How does a binder grip a surface where greasy side chains lie among charged ones? This site on a Streptomyces acyl carrier protein poses that problem: its helices display leucine, valine and isoleucine close to several acids and a few bases. Covering the hydrocarbon releases ordered water, but burying a polar group is costly unless it finds a partner.

Target sequence: MTTVLDRVTQILVSHLGVDEGQVTPDTGFKELGMDSLDLVEIIIRFEEEFASEADSGDEFEITDDQARKITTVDDAVTYLKSRGIQDR

Starting nanobody sequence: QVQLQESGGGLVQAGGSLRLSCAASRSIRFIKSLNWYRQPPGMQRELVATITSGGTTNYADSVKGRFTISRDRARNTVYLQMNSLKPEDTGVYYCNALTEVEGYDDSIDYWGQGTQVTVSS

Modelled complex:
């Protein structure tokens, strides 16, 4: 089973080198040691990972305004699901 | 990594014009402002022109009415049109991008390497 949460978690683990056990829905990105450059990269990885599943067709983009609102793991999962991305 | 690269500098006679370009290697996220600075010979670097993320422009008094900053979002490029150039405009011109993400305290400045502008009398 591969949930949106699982996929978000793996992106964070891969980029930040944190342990999977540290990543829960309530976990804040700043708690994981992310800085603003990490946020930029994580957003790019979300765009790449979820592009084919999003409701925007060929142009899935997370705007700066939307990215600013993503501060926890659950914020990311909730936003991605709001764009039509589903658990597998 | 974002890299900024200026171009368009050179030698020009007083009263002439130059257009500086600053290309970013990729889209810069979370821009607060895009800026042109200059460093005249033997002097400190000074702000010349600003364009905010919302499109508001501001200019140093010494260049108002002669210089225009503009942005091409599609090309990730900012421009400085410099008209009615004076010898006092001589210096190295630097492109700068200031970013800001609320809640993060690591504001990031991106700087180009600079382009020389020399205005002869």
């Amino acid at each position: 089973m591969t949930t949106v949460l699982d996929r978000v978690t793996q992106i964070l683990v891969s980029h930040l080198g944190v342990d999977e056990g540290q990543v829960t829905p309530d976990t804040g990105f700043k708690e994981l040691g992310m800085d603003s450059l990490d946020l930029v990269e994580i957003i790019i990885r979300f765009e790449e990972e979820f592009a084919s599943e999003a409701d925007s067709g060929d142009e899935f983009e997370i705007t700066d305004d939307q990215a600013r609102k993503i501060t926890t793991v659950d914020d990311a999962v909730t936003y991605l699901k709001s764009r039509g991305i589903q658990d597998r | 990594q974002v890299q900024l690269q200026e171009s368009g500098g050179g030698l020009v006679q007083a009263g002439g014009s130059l257009r500086l370009s600053c290309a970013a290697s990729r889209s810069i996220r979370f821009i607060k402002s895009l800026n042109w600075y200059r460093q005249p010979p033997g002097m400190q670097r000074e702000l010349v022109a600003t364009i905010t993320s919302g499109g508001t422009t501001n200019y140093a008094d010494s260049v108002k009415g002669r210089f225009t900053i503009s942005r091409d979002r599609a090309r990730n490029t900012v421009y400085l049109q410099m008209n009615s150039l004076k010898p006092e405009d001589t210096g190295v011109y630097y492109c700068n991008a200031l970013t800001e993400v609320e809640g993060y305290d690591d504001s990031i400045d991106y700087w180009g390497q600079g382009t020389q502008v020399t205005v002869s009398s």

Numbering runs sequentially along each chain, with no antibody scheme applied. Every structure and effect described here comes from computer prediction, not from measurement. Each candidate makes one or more changes to the current lead, initially the starting nanobody, and is compared with it.

Problem: Weaker or stronger: the binder with R26I/F30E, both in CDR1?

Solution: Weaker, by prediction. The binder's F30 lies against target L39, V40, D64, A67 and R68, while its R26 only grazes target I44. The candidate has no reliable pose. Replacing an aromatic ring with an acid beside hydrocarbon and target D64 is plausibly costly, though the two changes cannot be separated.

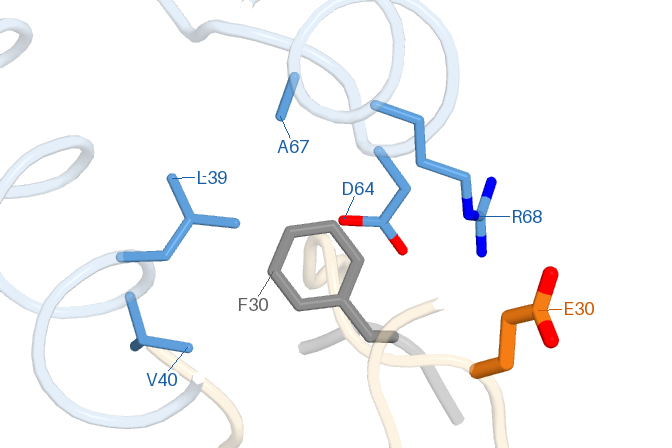
F30E near target L39, V40, D64, A67 and R68, with the old side chain gray, the new one orange and target residues blue. Each close-up shows one of several predicted models, with close polar atoms joined by dashes; the text follows the consensus of the predictions, so the two can differ.

Problem: Is the R29T/D106Q variant predicted to be the better binder here?

Solution: No, predicted worse. In CDR1, R29 forms salt bridges with target E47 and D64 and hydrogen bonds to the backbone of target I62 and T63. In CDR3, D106 hydrogen bonds to target S36. The candidate cannot be placed with confidence, and either change could be responsible.

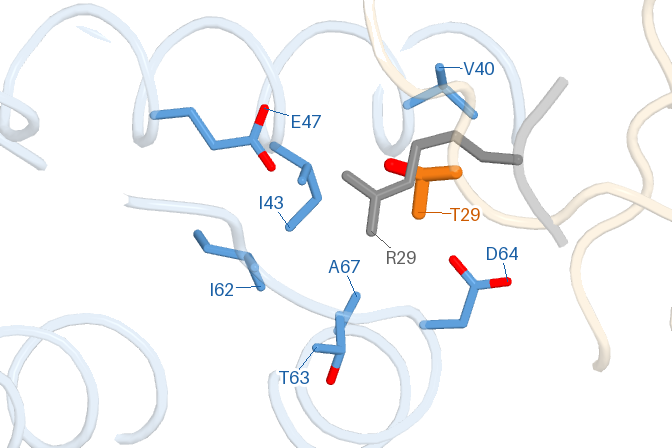
R29T beside target V40, I43, E47 and D64.

Problem: What would you expect Y110S, in CDR3, to do to binding strength, if anything?

Solution: Probably nothing, according to the model. The tyrosine only brushes target L37, and serine makes no lasting contact, so little seems to be given up. Binder R26 gains a salt bridge to target E41 without a net benefit, and the current lead stays.

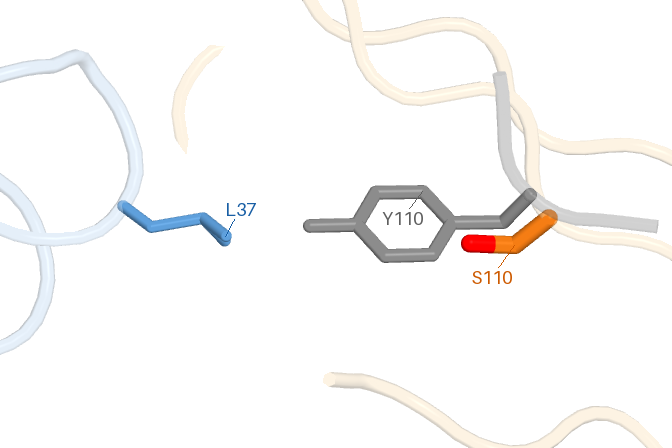
Y110S beside target L37.

Problem: Weaker or stronger: the binder with V101D, in CDR3?

Solution: Weaker, the prediction says. The valine rests on target S36, and with aspartate no dependable pose emerges. A small nonpolar group may suit this spot better than a charge that must shed water near target D35.

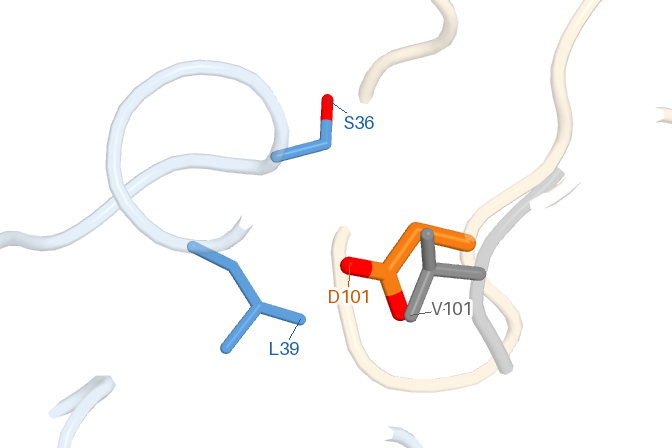
V101D beside target S36 and L39.

Problem: Is the I31L variant, changed in CDR1, predicted to bind better?

Solution: No, predicted comparable. Isoleucine and leucine both just skim target D64, so exchanging these isomers at the edge of the interface apparently matters little. The current lead is unchanged.

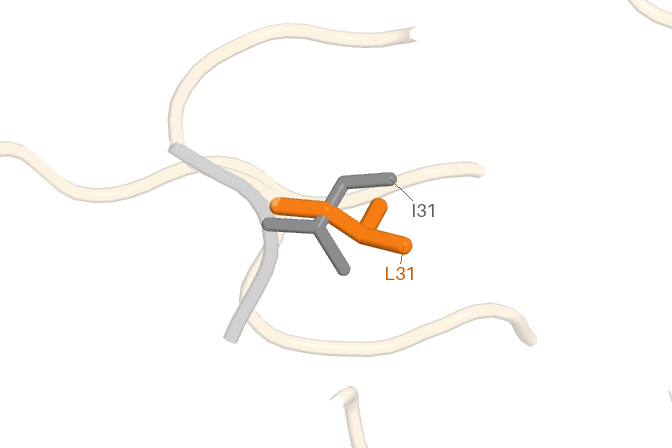
I31L, with no target residue near enough to draw.

Problem: What should F30M/I108A do to binding strength, if anything?

Solution: Probably weaken it, the model suggests. Binder F30 covers the patch from target L39 to R68, and I108 in CDR3 leans on target L37. The candidate's pose is uncertain. Methionine lacks the flat ring and alanine has little reach, so poorer packing at either place could explain the loss.

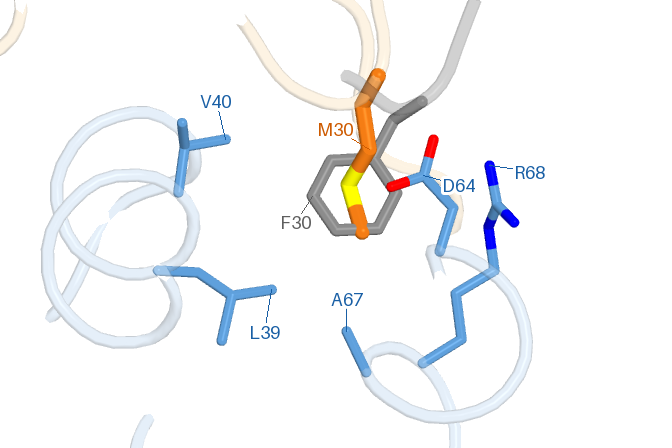
F30M near target L39, V40, D64, A67 and R68.

Problem: Weaker or stronger: the binder with R29L, in CDR1?

Solution: Stronger, as predicted by the model. The arginine's salt bridges, its hydrogen bonds and its contact with target V40 give way to leucine packing against target I43. Binder R26 now pairs with target E47, and binder S27 hydrogen bonds to target E61. Binder F30 gains target I43 while losing its packing on D64.

Leucine seems to suit this hydrophobic stretch of helix while a neighbor takes over the charge pairing. The earlier R29T/D106Q result therefore cannot mean that R29 is indispensable. This candidate becomes the current lead.

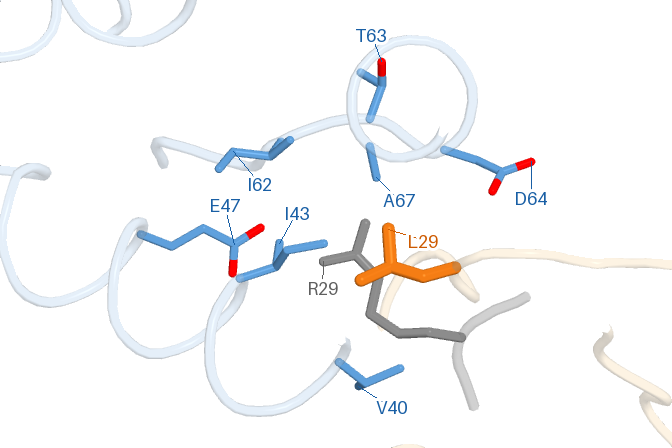
R29L beside target V40, I43, E47 and D64.

Problem: Is the D106L variant, changed in CDR3, predicted to be the better binder?

Solution: No, predicted worse. The aspartate sits close to the like charge of target D35, but it hydrogen bonds to both the side chain and the backbone of target S36. Leucine packs against D35 and bonds to S36 only through its own backbone. The lost hydrogen bonds appear to be worth more than relief from the repulsion.

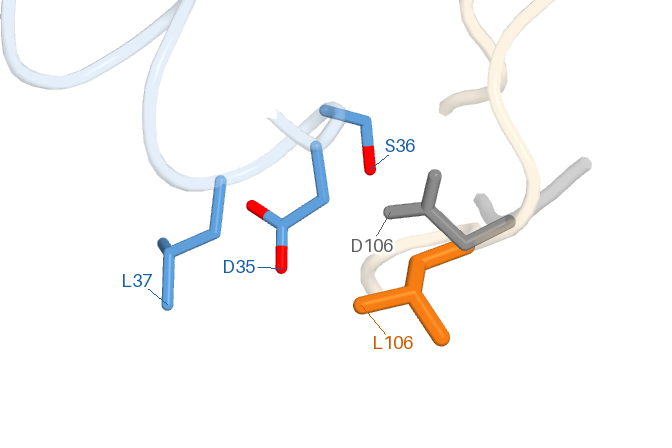
D106L beside target D35, S36 and L37.

Problem: What would you expect I31L/E102P, spanning CDR1 and CDR3, to do to binding?

Solution: Probably strengthen it, going by the prediction. Position 31 trades a backbone hydrogen bond to target R68 for a glancing contact with D64. Binder E102 has no steady partner, whereas proline lightly touches target R68. Binder F30 leaves target L39, V40 and I43 for D64, while binder R26 gains target I44 and binder I108 gains target V40.

Proline may stiffen CDR3, and the change also removes an acid facing an acidic target. I31L alone was neutral, but in a different background, so the credit remains shared. Both changes enter the current lead.

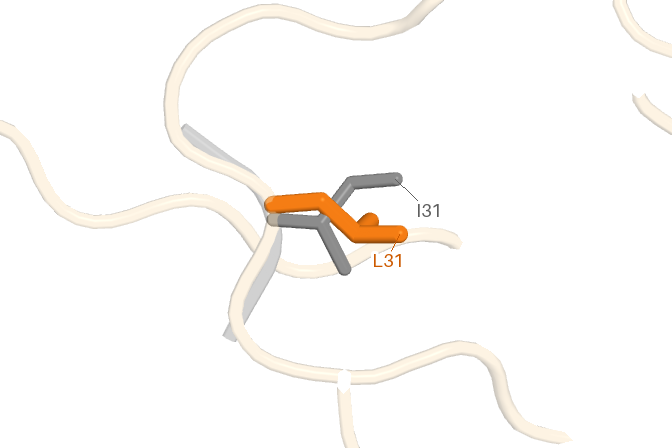
I31L, with the old binder laid onto the new pose and no target residue near enough to draw.

Problem: Weaker or stronger: the binder with D109N, in CDR3?

Solution: Stronger, in the computed comparison. Neither residue holds a steady contact with the target, so the contacts do not explain the gain. Less negative charge near an acidic protein is one possible reason. N109 joins the current lead.

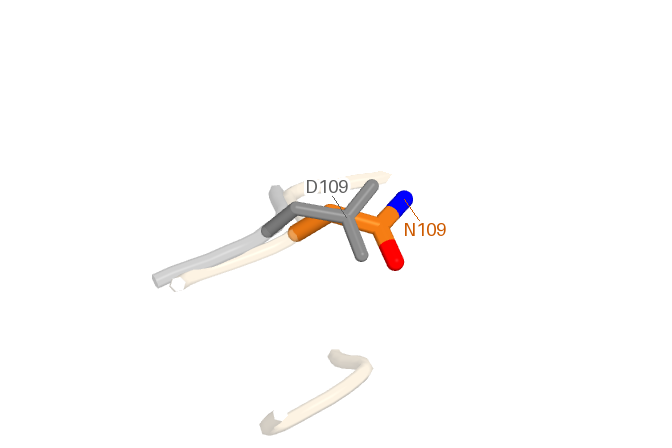
D109N, with no target residue near enough to draw.

Problem: Is the S27K/K32D/T99L/I108V variant predicted to be the better binder here?

Solution: Yes, predicted better. In CDR3, T99 has no lasting contact, but L99 reaches target V40. The smaller V108 gives up V40 while keeping target S36 and L37, and binder Y110 now settles on L37. In CDR1, K27 only brushes target E61, to which serine hydrogen bonds, and position 32 stays clear of the target before and after.

A better fit over target L37 and V40 is a reasonable inference, although no single change is isolated. All four pass into the current lead.

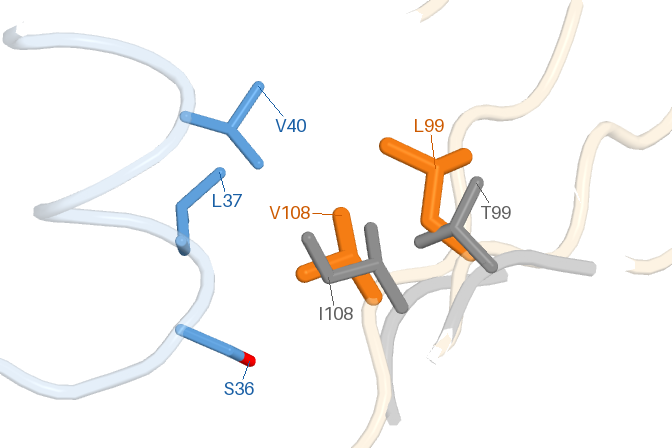
I108V and T99L beside target S36, L37 and V40.

Problem: What should P102Y/G103E/D106Y/V108L, all in CDR3, do to binding, if anything?

Solution: Probably weaken it greatly, by the model's account. In the current lead, P102 packs against target R68, the G103 backbone bonds to target K30, D106 bonds to target S36, and V108 covers target S36 and L37. The candidate has no trustworthy pose. Every replacement is larger, and losing proline and glycine may reshape the loop, but the blame cannot be divided.

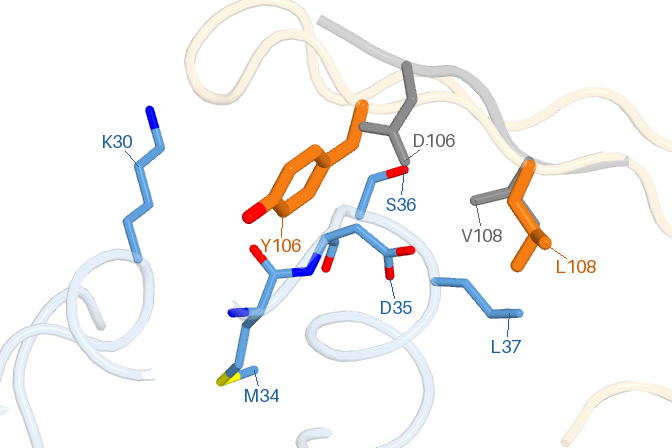
D106Y and V108L near target D35, S36 and L37, with the variant laid onto the earlier design's pose.

Problem: Weaker or stronger: the binder with L99G/Y104H, both in CDR3?

Solution: Much weaker, as computed. Binder L99 covers target V40, and binder Y104 spreads across target K30, D35, S36 and L39. No confident placement is found for the candidate. Glycine has no side chain and histidine offers a smaller, more polar ring, so either could undermine the packing.

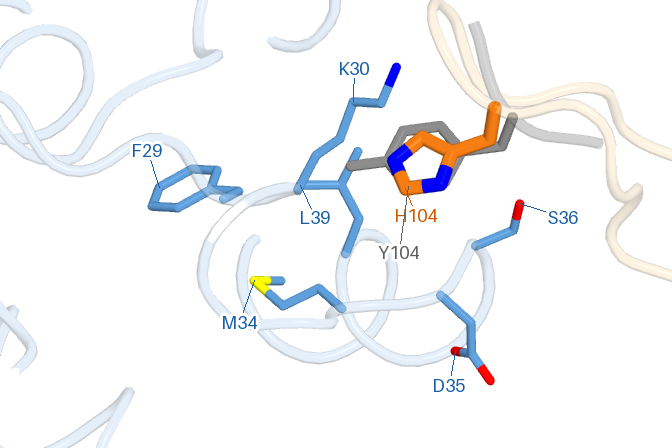
Y104H near target K30, D35, S36 and L39.

Problem: Is the V101H variant, changed in CDR3, predicted to bind better?

Solution: No, predicted far worse. Valine sits against target S36, whereas histidine contacts target L39 instead, and binder F30 regains target L39 and V40. These added contacts bring no advantage. Together with V101D, the result suggests that this position needs a compact, nonpolar side chain.

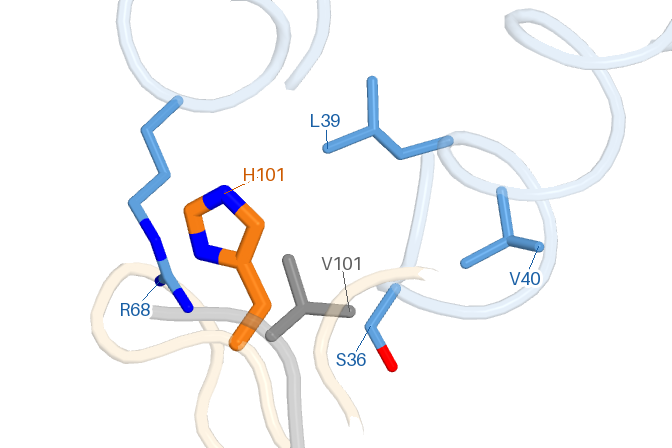
V101H beside target S36, L39, V40 and R68.

Problem: What would you expect R26L, in CDR1, to do to binding strength, if anything?

Solution: Probably weaken it sharply, the model indicates. Arginine both lies along target I44 and forms a salt bridge with target E47. Leucine keeps only the I44 contact, and a new contact between binder Q1 and target E41 does not compensate. The charge pair is the likely loss, since R26 took over E47 when R29 was replaced.

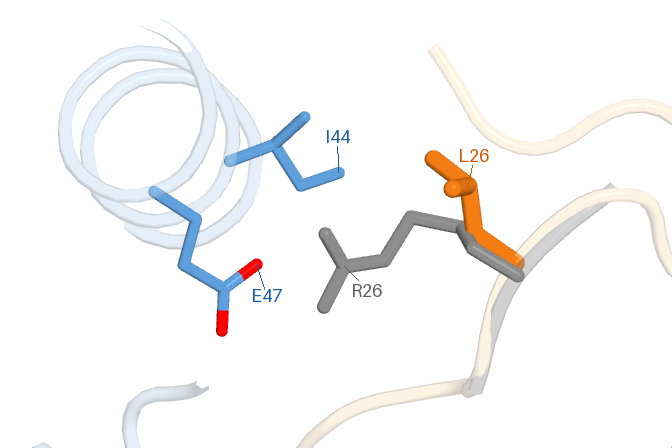
R26L beside target I44 and E47.

Problem: Weaker or stronger: the binder with D106Y, in CDR3?

Solution: Far weaker, by prediction. Like leucine, tyrosine lies against target D35 and keeps only a bond from its own backbone to target S36. Every candidate that replaces D106 fares worse, which suggests that a short carboxylate is well matched to the serine's hydroxyl and backbone.

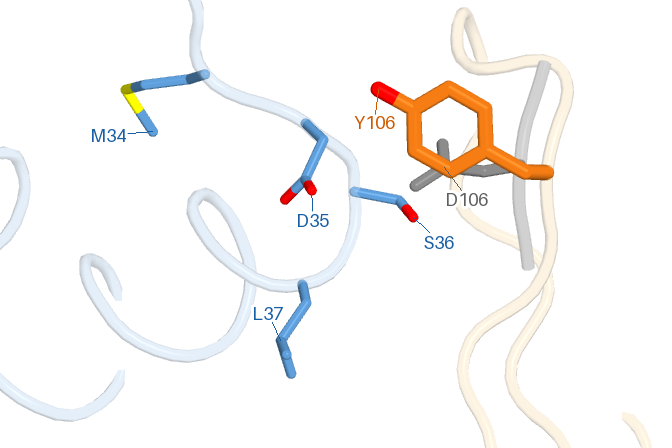
D106Y near target M34, D35, S36 and L37.

The best design overall is the current lead, carrying S27K/R29L/I31L/K32D/T99L/E102P/I108V/D109N. It is predicted to bind far better than the starting nanobody, and its interface is modelled with confidence.

Final sequence: QVQLQESGGGLVQAGGSLRLSCAASRKILFLDSLNWYRQPPGMQRELVATITSGGTTNYADSVKGRFTISRDRARNTVYLQMNSLKPEDTGVYYCNALLEVPGYDDSVNYWGQGTQVTVSS

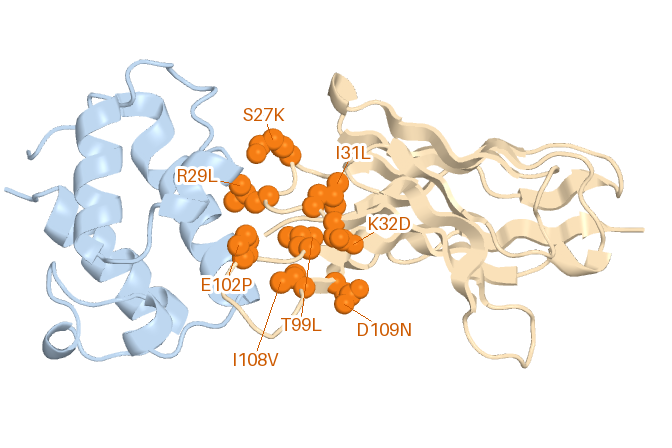
The whole final complex, with the target pale blue, the binder pale orange and side chains that differ from the start as orange spheres.

For this target, the predictions favor hydrocarbon over the exposed helical surface, held in place by a few specific polar contacts. In CDR1, they favor leucine at 29 against target I43 and arginine at 26 to span target I44 and E47. Phenylalanine at 30 packs against target D64, A67 and R68, though it was only ever replaced alongside another change.

In CDR3, the clearest preferences are compact valine at 101 and hydrogen-bonding aspartate at 106, both against target S36, with neutral asparagine preferred to aspartate at 109. The favored design also puts L99 on target V40, V108 and Y110 on target L37, P102 on target R68, and G103 and Y104 by target K30. Most of these were tested only in combination, and Y110 was dispensable in the starting design.

The predictions argue against a charged or bulky polar residue at 101, a large hydrophobic one at 106, and removal of the charge at 26. They also discourage stripping away several packing side chains or enlarging much of CDR3 at once. A contact diagram alone can mislead here, since the model rewards giving up the salt bridges at 29 yet favors keeping D106 beside another acid.